User: Which surface of the target, the DUF4183 domain-containing protein from Clostridium kluyveri, does this minibinder cover?

Target: MAGIKNFTNSTDKKLAITIYIRDGENPGNTAGTQQFSLDRFETKQITYGNARNIYLNGMNVVSMYDGQVTGEQKFIIQRGSPLDDLFNRNNHIWIKVIENLFDISSSND

Starting binder: MRKNREEVLKILKEQLEKSKEEDKVITKEDLKEIEEIYDKLEKKGVKFTIEDLSGISIKSKKIIKRLIEELEIQLKTVEEFAKQ

This is the structural model for those sequences.
Amino acid sequence: MAGIKNFTNSTDKKLAITIYIRDGENPGNTAGTQQFSLDRFETKQITYGNARNIYLNGMNVVSMYDGQVTGEQKFIIQRGSPLDDLFNRNNHIWIKVIENLFDISSSND
Amino acid sequence: MRKNREEVLKILKEQLEKSKEEDKVITKEDLKEIEEIYDKLEKKGVKFTIEDLSGISIKSKKIIKRLIEELEIQLKTVEEFAKQ
Repeated sequence: MAGIKNFTNSTDKKLAITIYIRDGENPGNTAGTQQFSLDRFETKQITYGNARNIYLNGMNVVSMYDGQVTGEQKFIIQRGSPLDDLFNRNNHIWIKVIENLFDISSSND
Repeated sequence: MRKNREEVLKILKEQLEKSKEEDKVITKEDLKEIEEIYDKLEKKGVKFTIEDLSGISIKSKKIIKRLIEELEIQLKTVEEFAKQ
């Protein structure tokens, strides 16, 4: 069974999201990417990877604010790190803006 | 913690300088490529940060390859989104 997560855009801007899929458990190994968009305040359920590749190596967020393009990347280096736990122990990713930076958090439904 | 361009490049440069040649994970060419991608992102006015580099020695050539590839994807995404 593939990975399943809900992604909520808690901002009033459209977001372009890229998730980076891990091959197995080692963050050095990649199994591709998946891109999707989130309209303002939208939640999408995303099915990604496959039965062997349910972990993420991170995420990019890109948006336009006041005519300026802004992007941030979450880049997981180590299994069991706080960032790894954020993406790989929870099934709902929340994206907010605080002081013109993306704030990414997670919870379980 | 988020790392901006200067902080990321400082971390990578320090790892390059402190490593013995047989232990090198990052090369001068890798660092140049990463810097060039960052320069393009900054020219487009993109605020770019990376989490999870702090305090961690990068011990894998695969992680460096991932970083370069993911930065290229970020740049491409910014370029495509800016056209809209």

Expert: It covers a sheet and its neighboring loops. A binder strand pairs with the target's edge around Gly71 to Gln73, while the binder's third helix lies across target Tyr20, Val62 and Phe75. All structures here are computer models, so every outcome is a prediction rather than a measurement.

User: I'll name swaps in the binder and the target residues they touch, each step building on the best design so far. What about Arg66 to Tyr? The arginine hydrogen-bonds to the backbone of Pro27, Asn57 and Ile76.

Expert: It underperforms the start by far in silico, and no reliable pose emerges. Tyrosine probably cannot replace arginine's long reach and spread of hydrogen-bond donors.

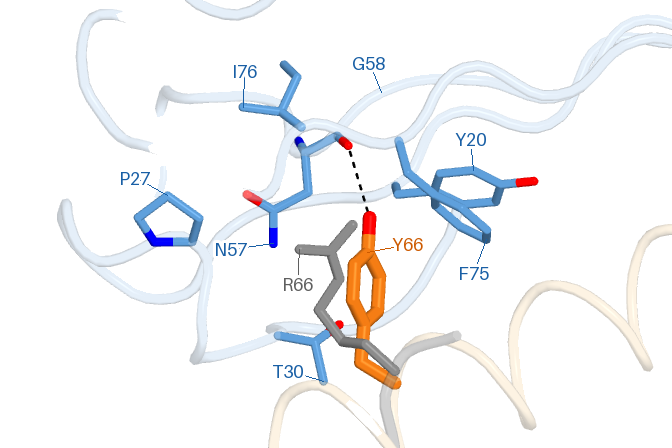
Arg66 to Tyr near target Pro27, Asn57 and Ile76, with the old side chain gray, the new orange and target residues blue. Only one of the repeated predictions is pictured each time, with dashes for its possible hydrogen bonds; the discussion ignores those that don't recur across predictions.

User: And Gln74 to Tyr? The glutamine hydrogen-bonds to Asn60.

Expert: This outperforms the start in silico and becomes the best design so far. The ring lies against target Asn60, Val62 and Gln73 and hydrogen-bonds to the backbone of Gly71 and Glu72. That wider coverage may explain the gain.

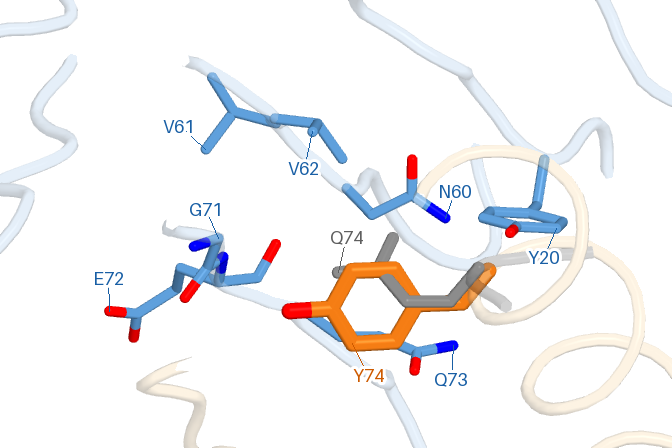
Gln74 to Tyr near target Asn60, Val62, Gly71 and Glu72.

User: Take Glu70 to Phe, Thr77 to Asp and Phe81 to Tyr. Glu70 rests on Tyr20 and Phe75, Thr77 bonds to Gln35, and Phe81 covers Ala16, Val62, Ser63 and Met64.

Expert: In silico, the trio underperforms heavily. Phe70 spreads onto target Asn57 and Lys74, Asp77 bonds to Thr18, Gln35 and Asn60, and Tyr81 reaches Lys14. Those added contacts don't explain the loss, and no swap is isolated.

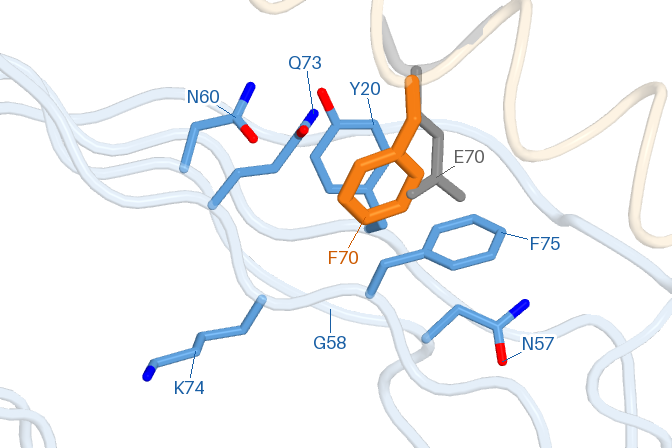
Glu70 to Phe near target Tyr20, Asn57, Lys74 and Phe75.

User: What about Phe81 to Tyr alone, on that Ala16 to Met64 patch?

Expert: It comes out about level in silico and is not kept. The ring holds its contacts and adds a hydrogen bond to target Lys14's backbone. Either aromatic seems to fit.

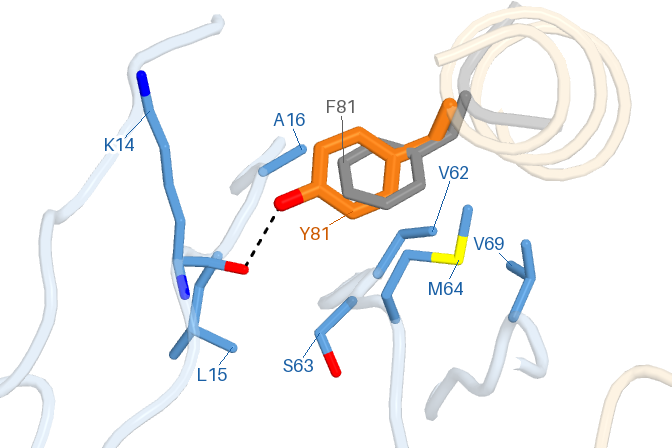
Phe81 to Tyr near target Lys14, Ala16, Val62 and Met64.

User: Phe48 to Leu with Ile63 to Gln? Phe48 now grazes Gly71, and Ile63 nestles against Pro27, Gly28, Phe75 and Ile77.

Expert: The pair underperforms in silico. Leu48 remains marginal, while Gln63 bonds to target Ile77's backbone but stops packing against Pro27, Phe75 and Ile77. Losing that hydrophobic fit is a plausible cause.

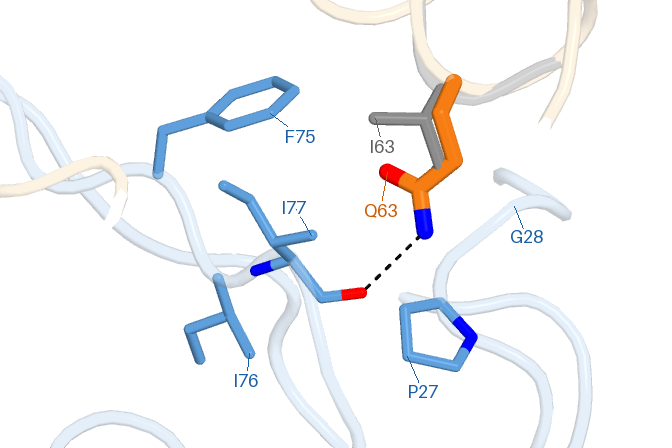
Ile63 to Gln near target Pro27, Phe75 and Ile77.

User: Thr49 to Asn with Thr77 to Asp? Thr49 bonds to Glu72 and pairs with Gln73's backbone, while Thr77 touches Gln35 and Val62.

Expert: Little changes in silico, so neither is kept. Asn49 preserves the pairing but loses target Glu72, and Asp77 trades Val62 for bonds to Thr18 and Asn60. Both may be harmless, or they may cancel out.

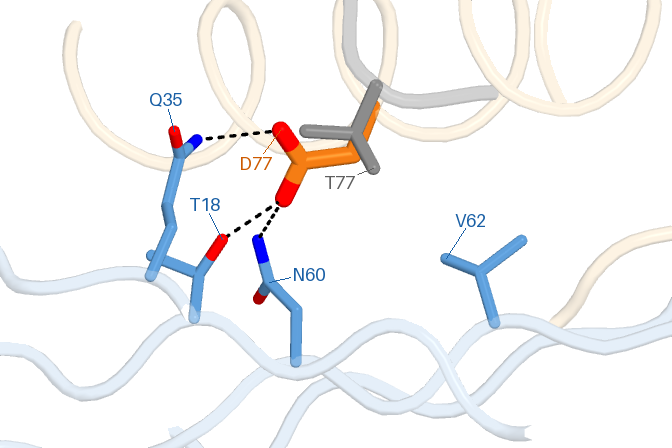
Thr77 to Asp near target Thr18, Gln35 and Asn60.

User: Suppose Thr49 to Asn comes with Glu70 to Phe, at the Glu72 and Tyr20 contacts respectively.

Expert: That underperforms by a wide margin in silico. Asn49 touches target Glu72 but loses the Gln73 pairing, and Phe70 presses against Gln73 and Lys74. Since Asn49 was tolerated before, I suspect the ring disturbs the strand edge.

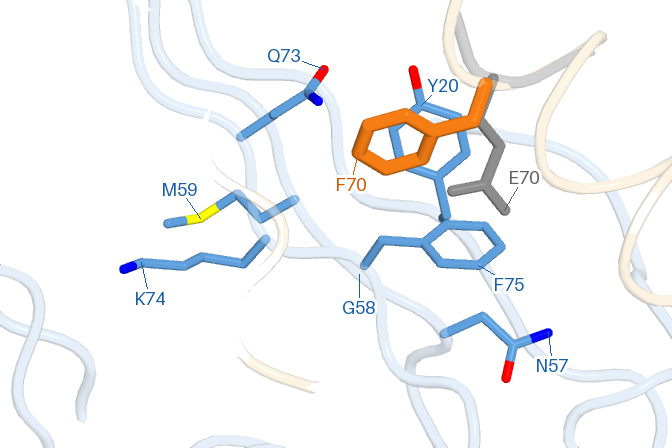
Glu70 to Phe near target Tyr20, Gln73, Lys74 and Phe75.

User: How about Lys62 to Glu, Ile63 to Gln and Glu70 to Phe? Lys62 bonds to Asn29, and the other two share Phe75.

Expert: The result is a steep underperformance in silico. Glu62 loses target Asn29, Gln63 retains only a bond to Ile77's backbone, and Phe70 sits on Tyr20, Asn57 and Phe75. Binder Arg66 also loses Asn57, so the helix's hold probably loosens in several places.

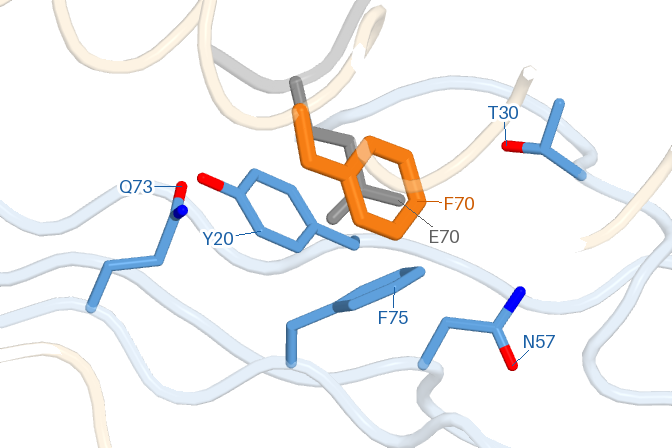
Glu70 to Phe near target Tyr20, Asn57 and Phe75.

User: Ile56 to Pro with Arg66 to Met? Ile56 skims Ile77 and Gln78, and Arg66 makes its backbone bonds to Pro27, Asn57 and Ile76.

Expert: Together they underperform in silico. Pro56 meets target Gln78, and Met66 touches Pro27, Asn57 and Phe75 without hydrogen bonding. As with tyrosine, the missing arginine donors likely matter, though proline may contribute.

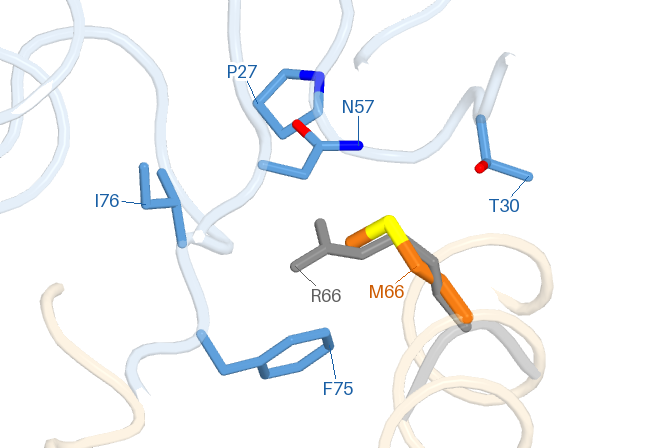
Arg66 to Met near target Pro27, Asn57 and Ile76.

User: Consider Leu67 to Met, Glu70 to Phe and Ala82 to Asn. The first two touch Phe75, and Ala82 brushes Val69.

Expert: This set underperforms sharply in silico. Met67 and Phe70 both retain target Phe75, and Asn82 makes only glancing contact. The contacts offer little explanation, but Phe70 again accompanies a large loss.

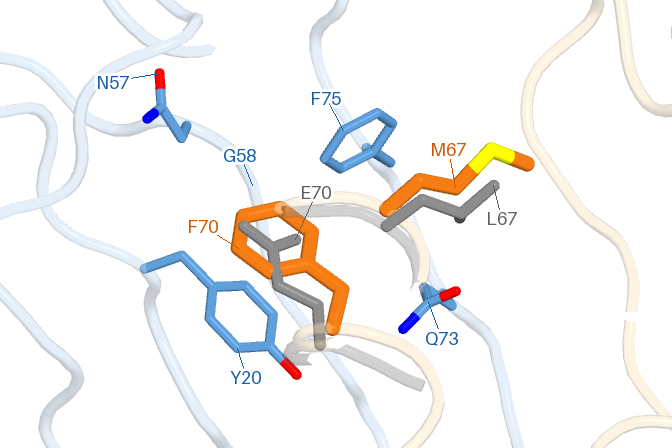
Glu70 to Phe and Leu67 to Met near target Tyr20 and Phe75.

User: Phe48 to Gln with Asp52 to Val? Phe48 is just within reach of Gly71, while Asp52 bonds to Ser81 and touches Leu83.

Expert: They underperform severely in silico. Neither new residue holds a stable contact, and binder Lys47 loses its pairing with target Gly71. The binder's strand may be seated less securely.

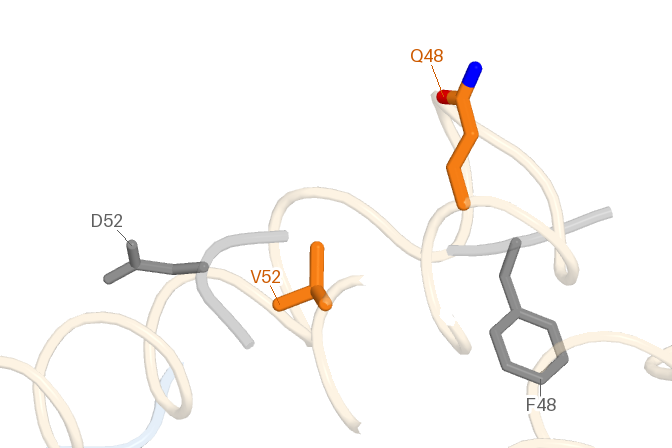
Asp52 to Val and Phe48 to Gln, with the old binder laid onto the new pose and no target residue close enough to draw.

User: Arg2 to Gln with Phe48 to Leu, beside Gly71? Arg2 forms a salt bridge with Glu72 and bonds to Phe102's backbone.

Expert: In silico, this underperforms. Gln2 hydrogen-bonds to target Glu72 but gives up the salt bridge and Phe102, and Leu48 only grazes Gln73. The lost charge could matter, although Leu48 has now appeared in two losing pairs.

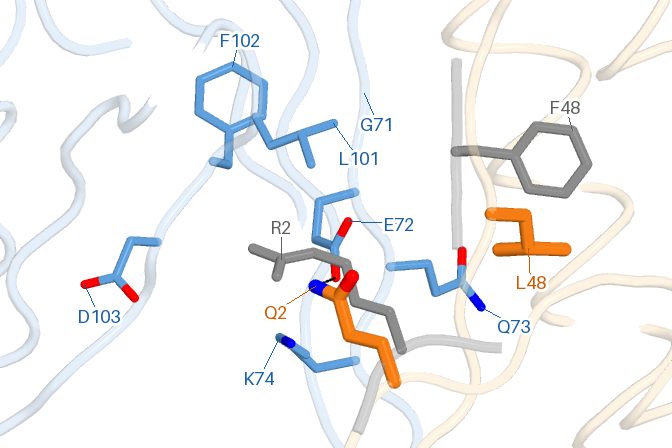
Arg2 to Gln and Phe48 to Leu near target Glu72, Gln73 and Phe102.

User: And Phe48 to Asn alone, given its light touch on Gly71?

Expert: It roughly ties in silico and is not kept. Asn48 also skims target Gly71, and binder Lys47's pairing there disappears. Apparently neither the ring nor that bond is essential in this design.

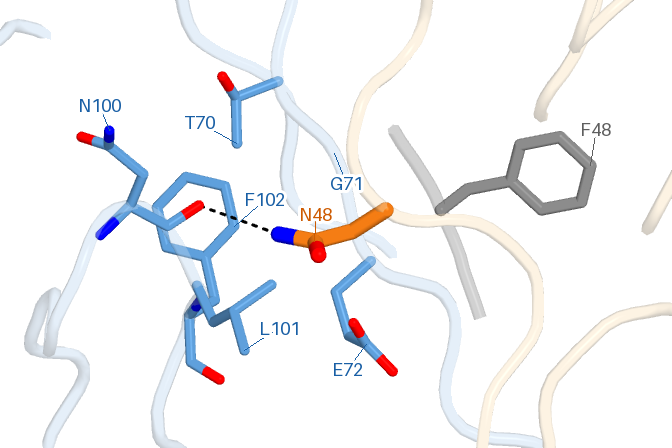
Phe48 to Asn near target Gly71 and Glu72.

User: What of Asp52 to Val, Leu67 to Phe and Glu70 to Phe? Asp52 meets Ser81 and Leu83, and the others meet Phe75.

Expert: The combination underperforms in silico. Val52 moves onto target Ile77, and both new rings touch Phe75. Extra hydrophobic bulk seems not to pay here, though the contacts don't single out a cause.

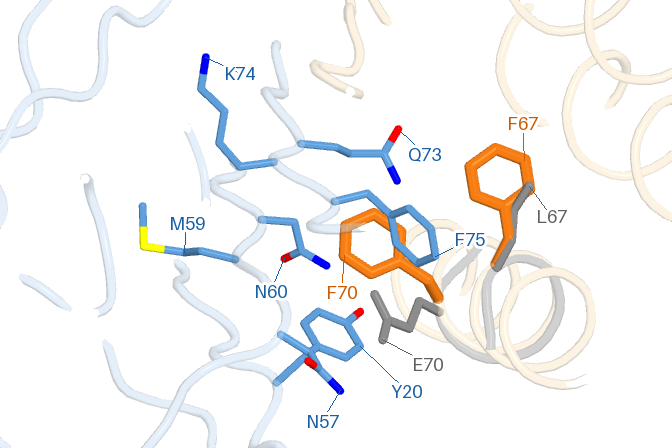
Glu70 to Phe and Leu67 to Phe near target Tyr20 and Phe75.

User: Val46 to Glu with Ala82 to Leu? Val46 rests on Val69, which Ala82 hardly reaches.

Expert: A large underperformance follows in silico. The pose shifts, Glu46 finds no lasting partner, and binder Arg2 loses its contacts, although Leu82 reaches target Val69. A charge facing that hydrophobic valine is the likelier problem.

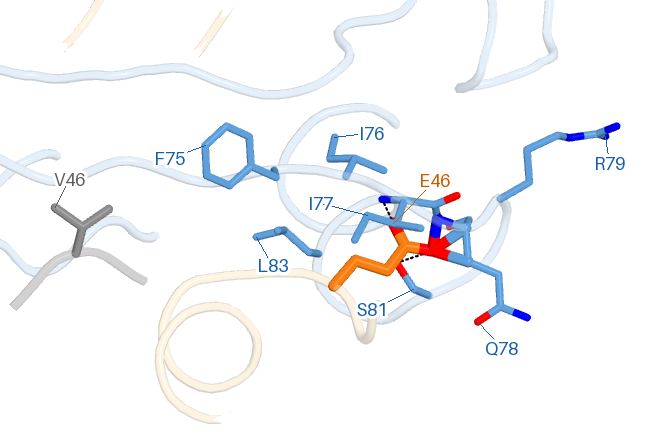
Val46 to Glu, with the old binder laid onto the new pose, near target Phe75, Ile77 and Gln78.

User: Leu53 to Asp, Thr77 to Asp and Ala82 to Leu? The old residues touch Ile77, Gln35 with Val62, and faintly Val69, respectively.

Expert: These outperform the best design so far in silico, and all three carry forward. Asp53 hydrogen-bonds to target Ser81 and the backbone of Ile77 and Gln78, Asp77 bonds to Thr18, and Leu82 meets Val69. A carboxylate suits a loop offering backbone donors, so Asp53 may drive the gain, but it is not tested alone.

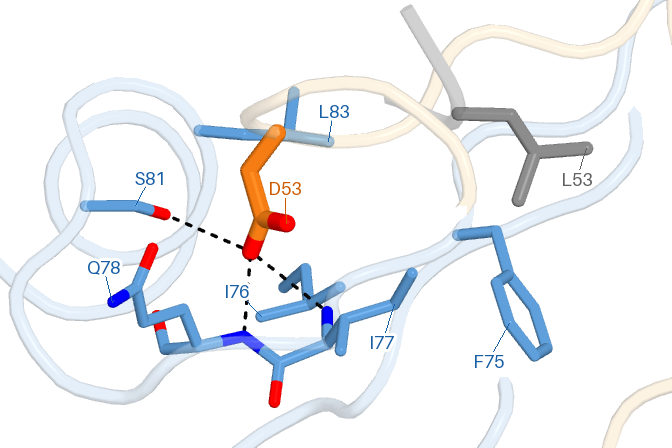
Leu53 to Asp, with the old binder laid onto the new pose, near target Ile77, Gln78 and Ser81.

User: Now Thr49 to Asn, Asp52 to Val and Glu70 to Phe? Thr49 pairs with Gly71 and Gln73, Asp52 touches Phe75 and Ile77, and Glu70 bonds to Gln73.

Expert: They underperform markedly in silico. Asn49 and Val52 keep those contacts, while Phe70 covers more surface but loses the bond to target Gln73. Every design with Phe70 falls behind, suggesting a poor fit, though it always comes with other swaps.

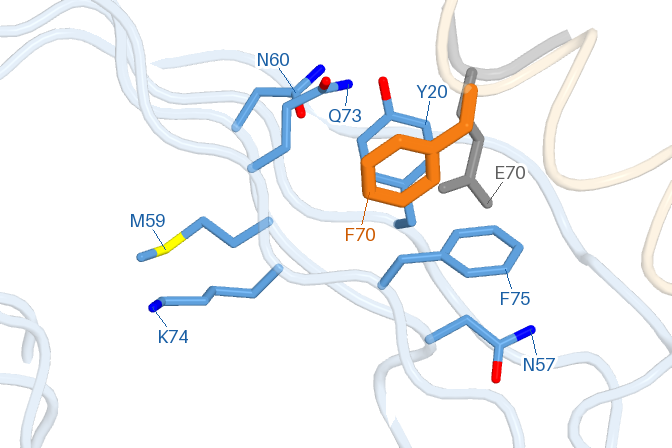
Glu70 to Phe near target Tyr20, Asn60, Gln73 and Phe75.

User: Leu67 to Met with Tyr74 to Gln? Leu67 touches Phe75, and Tyr74 spans Asn60, Val62 and Gly71.

Expert: This pair outperforms in silico, giving a new best design so far. Met67 stays on target Phe75, Gln74 regains its bond to Asn60, and binder Ser54 reaches Ile77 and Gln78. Flexible methionine may fit better, or tyrosine's earlier benefit may depend on its surroundings.

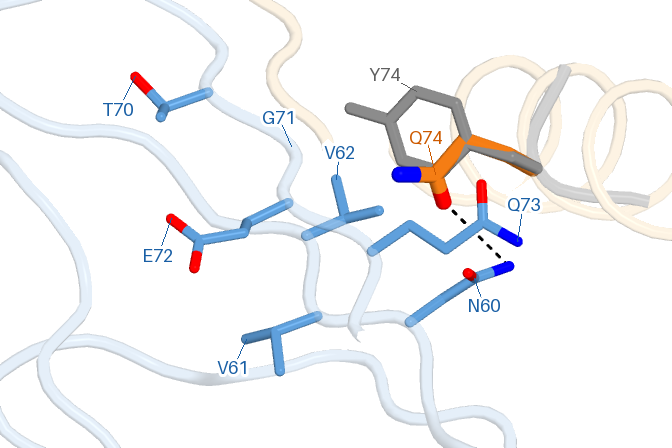
Tyr74 to Gln near target Asn60, Val62 and Gly71.

User: Thr49 to Asn with Gln74 to Tyr? Thr49 bonds to Gly71, Glu72 and Gln73, and Gln74 to Asn60.

Expert: It underperforms in silico. Tyr74 recovers its broad contacts, but Asn49 keeps only the pairing with target Gln73. Weaker strand pairing could be responsible, or tyrosine may no longer help.

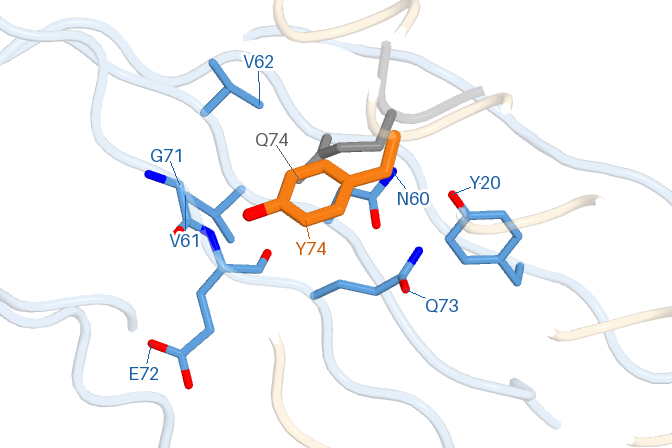
Gln74 to Tyr near target Asn60, Val62, Gly71 and Glu72.

User: Which design is best overall?

Expert: The one carrying Leu53 to Asp, Leu67 to Met, Thr77 to Asp and Ala82 to Leu, with Gln74 restored. It far outperforms the start in silico, with a confidently predicted interface.

Final binder: MRKNREEVLKILKEQLEKSKEEDKVITKEDLKEIEEIYDKLEKKGVKFTIEDDSGISIKSKKIIKRMIEELEIQLKDVEEFLKQ

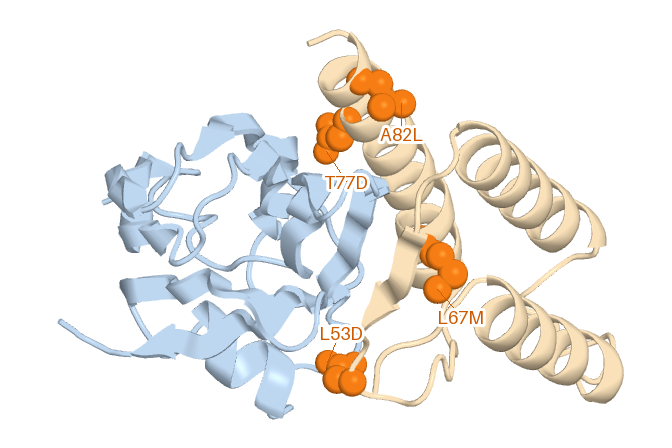
The final complex, with the target pale blue, the binder pale orange and side chains that differ from the start as orange spheres.

User: So what does this target want from a binder?

Expert: The predictions favor a strand, binder Lys47 to Glu51, paired along target Val69 to Phe75, with hydrophobic Val46 on Val69 and positive Arg2 beside Glu72. Target Phe75 is best flanked by nonpolar Ile63 and Met67, with Glu70 nearby. Binder Arg66 supplies hydrogen bonds to exposed target backbone, and Asp53 accepts them from the loop around target Ile77. Farther along the helix, Gln74 and Asp77 meet polar target residues, and an aromatic at binder position 81 covers Val62 and Met64. Tyrosine at 74 helps only in some settings.

The predictions argue against replacing Arg66, the clearest single-swap loss. From combined swaps, they also disfavor phenylalanine at binder position 70, glutamine at 63, valine at 52 and glutamate at 46.